Student: The target is an MmcQ/YjbR family DNA-binding protein from Hyphomicrobiales.

Its sequence is: MMAEAFRDIALSFAGTSEQPHFERTAFRVRRIYATVPPDGLSANLCLDPDGQDHFVSLRPDLFSKVPNKWGDRGWTRLALPSADPDVVMSALLHAWRLAAA

The starting binder is a 118-residue nanobody: QVQLQESGGGLVQAGGSLRLSCAASGSLSDDYKAGWYRQAPGKEREFVAAISDDGTTSYADSVKGRFTISRDNAKNTVYLQMNSLKPEDTAVYYCAVGYDGDLDDVYWGQGTQVTVSS

With each chain numbered sequentially, not by an antibody scheme, where is the site?

Tutor: The target's F22 and E23 meet the binder's framework and nearby CDR residues. Its K69 and W70 meet CDR1, and CDR3 lies across its R28, R31, I32, W70 and W75. All structures and binding effects here are computed, not measured.

Student: Does K33M+L103Q give better affinity than the starting design has?

Tutor: No, predicted affinity is about equal, so the starting design remains the current lead. In CDR1, M33 still touches target F22 and E23 but lacks lysine's salt bridge to E23. In CDR3, Q103 keeps target I32 and trades W75 for R31. New contacts from binder A50 and S52 to target E23 may help offset the losses.

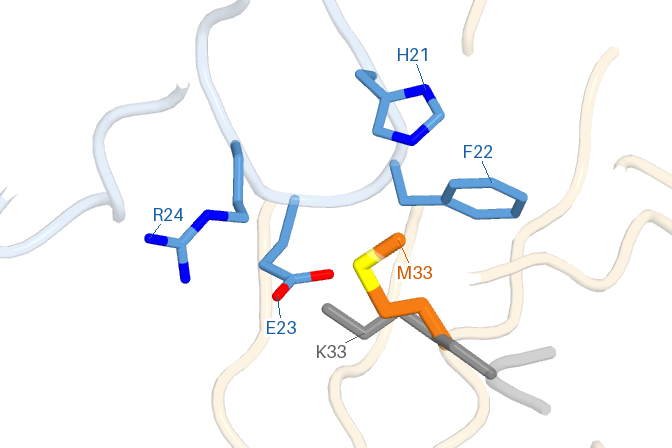
K33M beside target F22 and E23, with the old side chain gray, the new one orange and target residues blue. Here and below, any dashes link polar atoms that lie close in one sampled model; the discussion ignores those that don't recur across predictions.

Student: After G101R, how well does the nanobody bind?

Tutor: Less well, the predictions say. Glycine in this CDR3 position makes a backbone hydrogen bond to target W75. The arginine variant cannot be placed reliably, so no contacts explain the decline, though a positive charge may be unwelcome near the target's arginines.

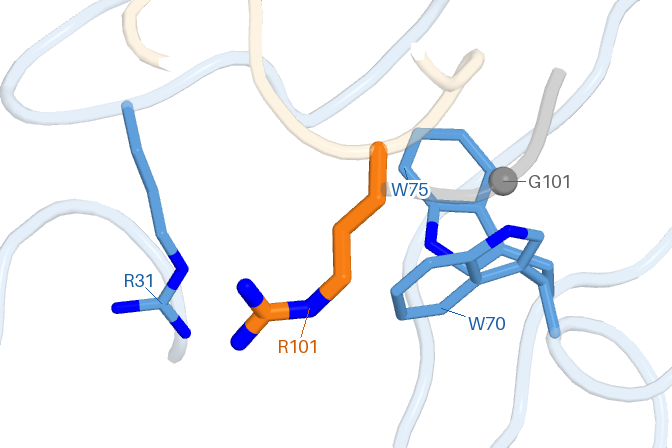
G101R with target R31, W70 and W75.

Student: My colleague thinks Y99W binds more poorly than the current lead. Is that so?

Tutor: No, it is predicted to bind more strongly and becomes the current lead. In CDR3, Y99 rests against target W70 alone, whereas W99 also reaches N44, V66 and W75 and makes a backbone hydrogen bond to H21. The larger ring probably covers this largely nonpolar patch better, outweighing the lost bond between binder G101 and target W75.

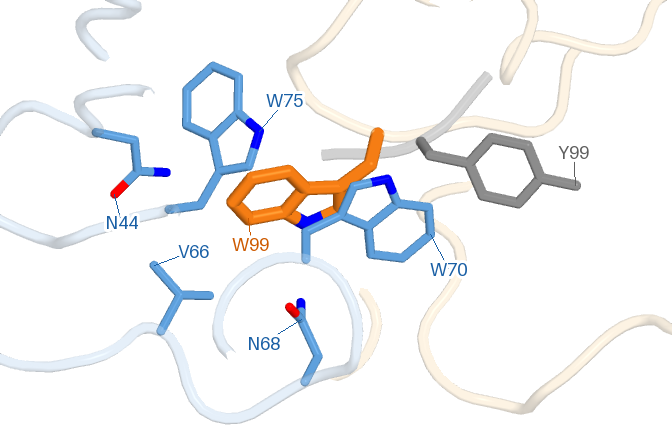
Y99W with target N44, V66, W70 and W75.

Student: What affinity change is expected for G101F+D102N?

Tutor: An increase, and both changes are carried forward. The old CDR3 residues only graze the target. Now the binder shifts, with F101 against target N44, V66, W70 and W75 and N102 against W70, while binder W99 gives up V66. Burying a new aromatic ring is a plausible cause, but neither change is tested alone.

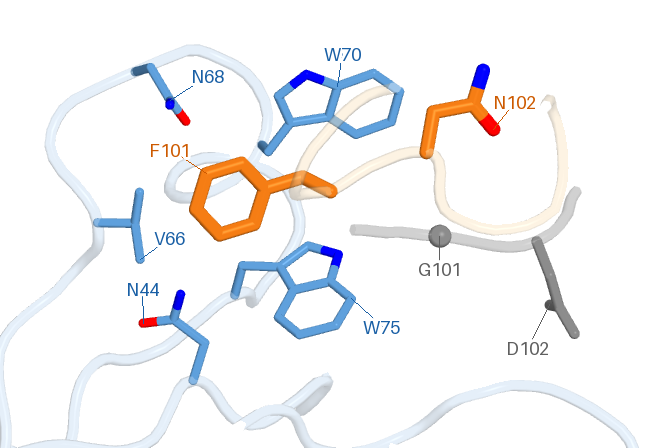
G101F+D102N near target V66, W70 and W75, with the old binder laid onto the new pose.

Student: What would you expect S52D+G98Q to do to binding, if anything?

Tutor: Strengthen it, by prediction, so this candidate becomes the current lead. In CDR3, Q98 gives a side chain to lie against target F22, which glycine hardly reaches. In CDR2, D52 puts a negative charge near target E23, which looks unfavorable. Binder S29 and D53 also gain hydrogen bonds to target K69 and N68, respectively. These gains may outweigh the repulsion, but the credit cannot be divided.

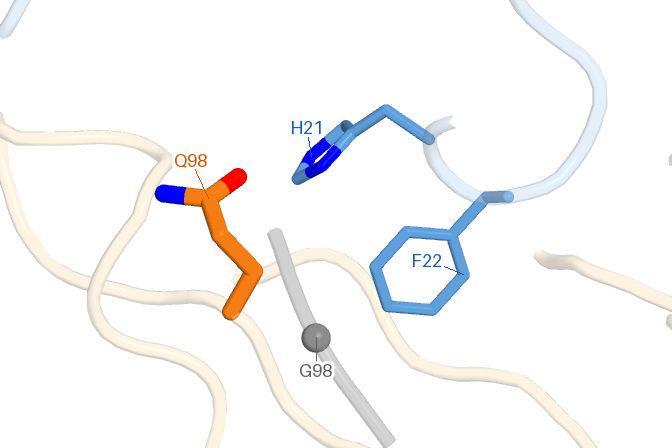
G98Q with target H21 and F22.

Student: Does D100W+D104V improve on the current lead's affinity?

Tutor: No, predicted affinity is far poorer. In CDR3, W100 gains contact with target W70 and R73. However, D104 has a salt bridge to target R28, a hydrogen bond to the I32 backbone and packing against R28, R31 and I32, whereas valine makes only a backbone hydrogen bond to R28. Losing that network probably costs more than the new ring offers.

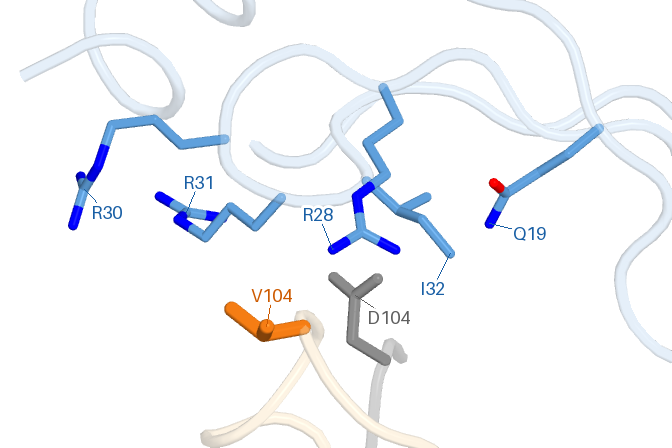
D104V with target R28, R31 and I32.

Student: How well does the nanobody bind after F101G+V106E?

Tutor: Much less well, as modelled. In the current lead, F101 sits against target C46, W70, R73 and W75, with a backbone hydrogen bond to W75, and glycine keeps almost none of this. Further along CDR3, E106 loses valine's contact with target F22. Both changes remove nonpolar packing, so either could be responsible.

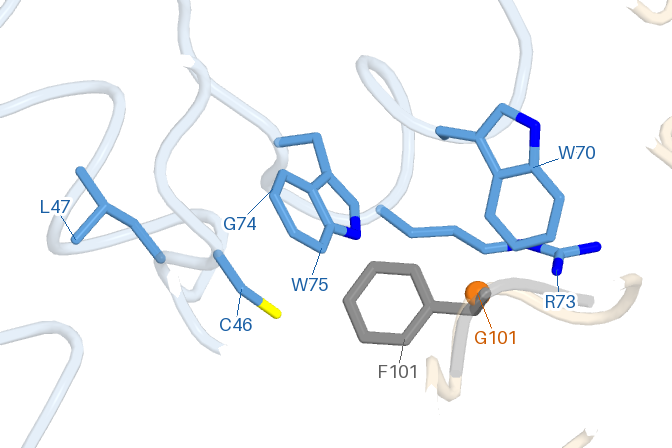
F101G with target C46, W70, R73 and W75.

Student: Is it true, as my colleague suspects, that D104F binds more poorly than the current lead?

Tutor: Yes, far more poorly in the prediction. Phenylalanine still touches target R28, R31 and I32, but cannot make aspartate's salt bridge or hydrogen bond. Binder F101 also loses target C46 and W75. Bulk seems a poor substitute for polar pairing beside these arginines.

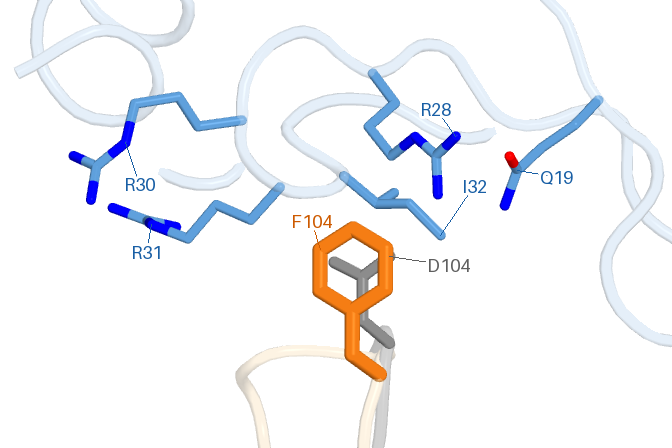
D104F with target R28, R31 and I32.

Student: What is the expected affinity change for D53E?

Tutor: A decrease. In CDR2, D53 hydrogen-bonds to target N68, while glutamate only brushes N68 and W70. Binder N102 also loses target R31. The charge is unchanged, so the extra length probably spoils the bond's geometry.

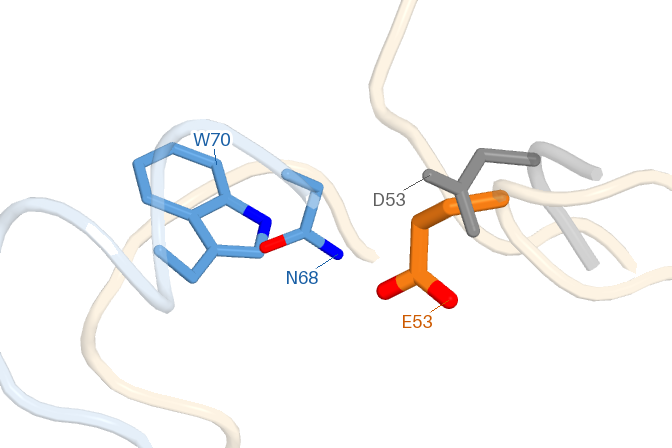
D53E with target N68 and W70.

Student: What should S58T do to the strength of binding?

Tutor: It is predicted to weaken it. Serine and threonine at this CDR2 position both touch target E23, and the contacts do not explain why the added methyl group hurts.

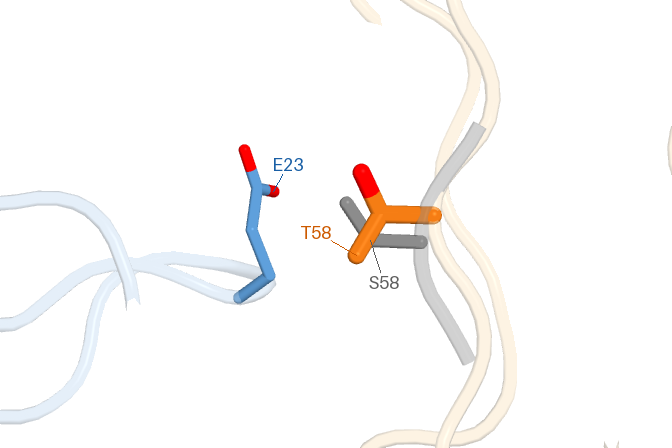
S58T with target E23.

Student: Does V97I+F101D give better affinity than the current lead?

Tutor: No, predicted affinity is about equal, and the current lead stays. In CDR3, V97 scarcely meets the target, and I97 has no lasting contact. D101 loses the ring's packing with target C46 and W75, but keeps W70 and the backbone bond to W75, and adds a salt bridge to R73. Charge pairing may compensate for the lost nonpolar surface.

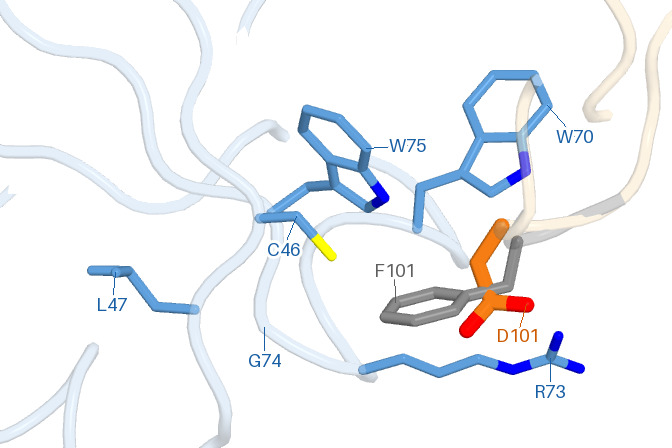
F101D with target C46, W70, R73 and W75.

Student: After A50S, how well does it bind?

Tutor: About as well as before, by prediction, so alanine stays. Serine at this CDR2 position preserves the contact with target F22 and adds a hydrogen bond to E23. That bond may merely repay the cost of taking the hydroxyl out of water.

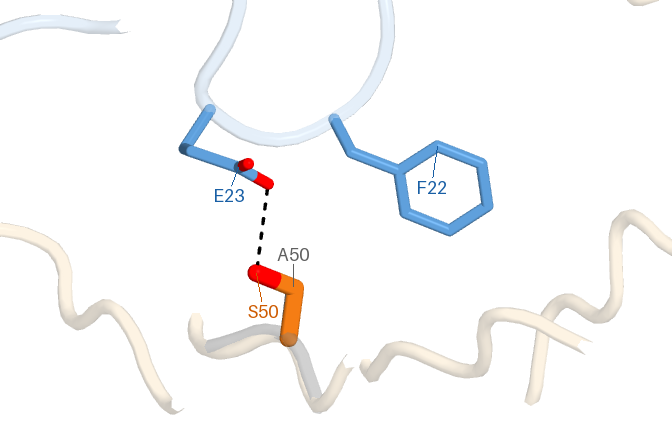
A50S with target F22 and E23.

Student: My colleague expects D104N to bind more poorly than the current lead. Do you agree?

Tutor: Yes, predicted binding is far weaker. Asparagine has nearly aspartate's shape and keeps the hydrogen bond to the target's I32 backbone. It touches target I32 and W75, but loses the R28 salt bridge and the packing with both arginines. Such a close comparison suggests that the negative charge itself matters.

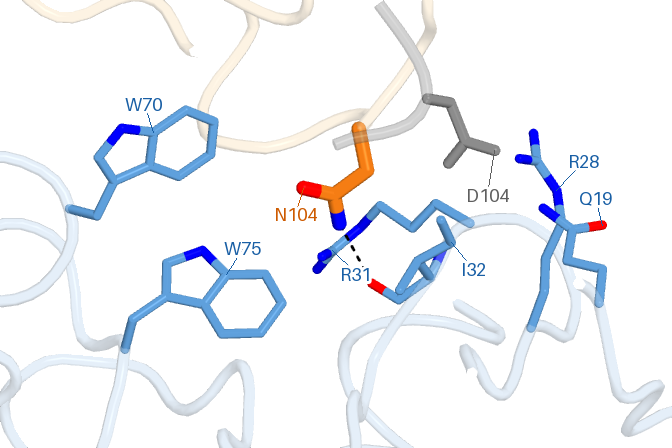
D104N with target R28, R31, I32 and W75.

Student: What affinity change do you expect from L103F+D104S?

Tutor: A large predicted decrease. F103 meets the same target residues as leucine, H21, I32 and W75, while S104 has no stable hold on the target. Binder V106 also loses target F22. The other changes at 104 point to the missing aspartate, although F103 may contribute.

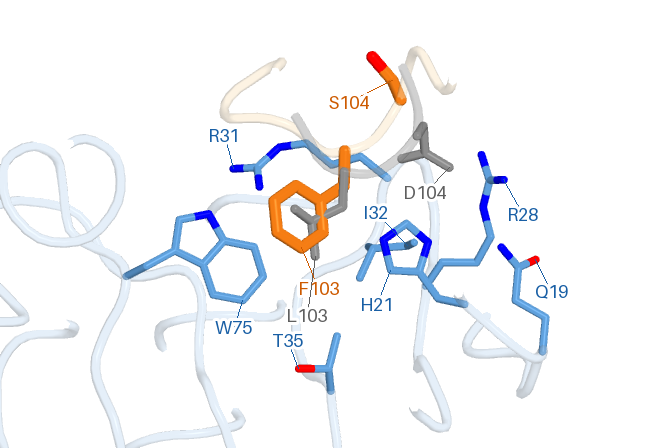
L103F+D104S with target H21, R28, I32 and W75.

Student: What, if anything, would A50P do to binding?

Tutor: It is expected to weaken it greatly. Alanine lies against target F22, but the proline variant has no dependable placement from which to read contacts. Proline restricts the backbone and lacks an amide hydrogen, so it may distort the start of CDR2.

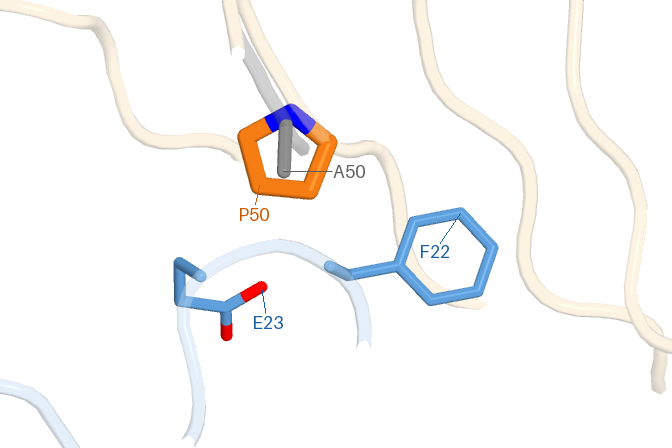
A50P with target F22 and E23.

Student: Does A50V give better affinity than the current lead?

Tutor: No, modelled affinity is far poorer. Valine keeps target F22 and also touches E23, so lost contacts are not the explanation. Since alanine and serine both fit, I infer that a branched side chain crowds this spot.

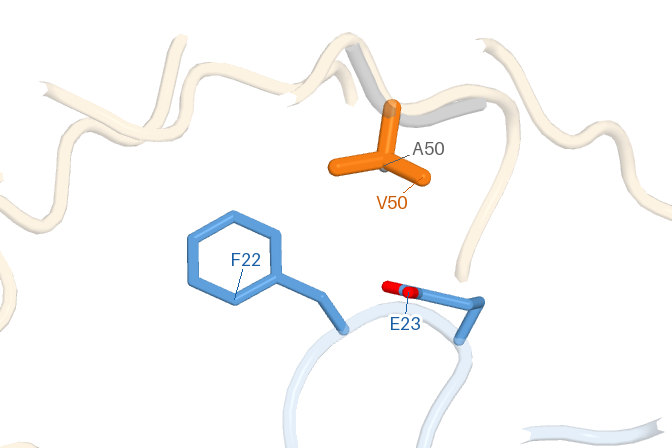
A50V with target F22 and E23.

Student: How well does the nanobody bind after D31Y+F101Y?

Tutor: Far less well, according to the prediction. In CDR1, D31 touches target K69 and makes a backbone hydrogen bond to W70, whereas Y31 only skims W70. Binder S29 also loses its bond to K69. Y101 keeps target W70, R73 and the backbone bond to W75, but no longer packs against C46 or W75. Either change, or both, could account for the drop.

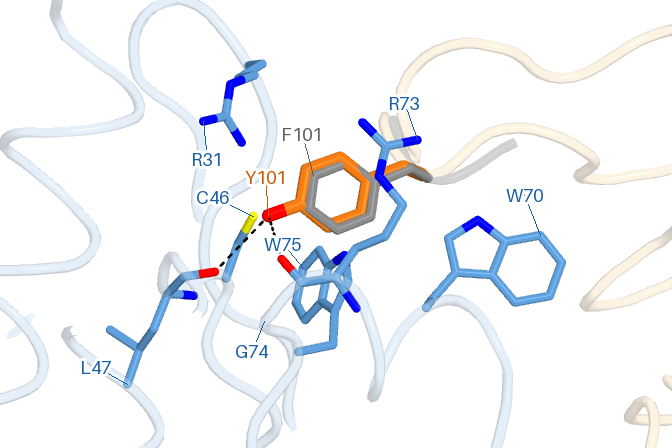
F101Y with target C46, W70, R73 and W75.

Student: Which design comes out best overall?

Tutor: The one carrying S52D+G98Q+Y99W+G101F+D102N. It is predicted to bind far better than the start, with moderate confidence in its interface.

Its sequence is: QVQLQESGGGLVQAGGSLRLSCAASGSLSDDYKAGWYRQAPGKEREFVAAIDDDGTTSYADSVKGRFTISRDNAKNTVYLQMNSLKPEDTAVYYCAVQWDFNLDDVYWGQGTQVTVSS

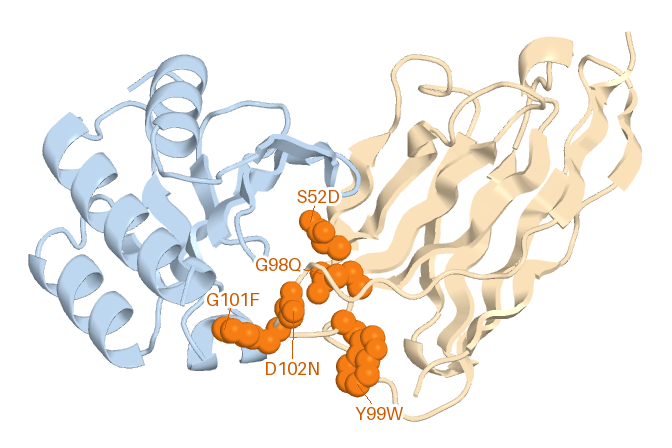
The whole final complex, with the target pale blue, the binder pale orange and side chains that differ from the start as orange spheres.

Student: So what does this target want from a binder?

Tutor: The predictions most clearly favor aspartate at binder position 104, paired with target R28 and the I32 backbone. Every candidate that replaces it fares far worse.

They also favor covering target W70 and W75, with F101 against both and L103 bridging W75, H21 and I32. Aspartate at 101, paired with target R73, looks comparable alongside V97I, while arginine is disfavored in the starting design. W99 helps when introduced, though it is not among the final design's main contacts.

Around target F22, the favored design places binder K33, Y37, F47, A50, A96, Q98 and V106, with K33 also bridging to target E23. Position 50 does best with alanine or serine, so avoid valine and proline there. At the edges, it uses short polar residues: S29 and D31 by target K69, D53 by N68 and S58 by E23. Avoid enlarging 53 or 58, where even one extra carbon lowers predicted affinity.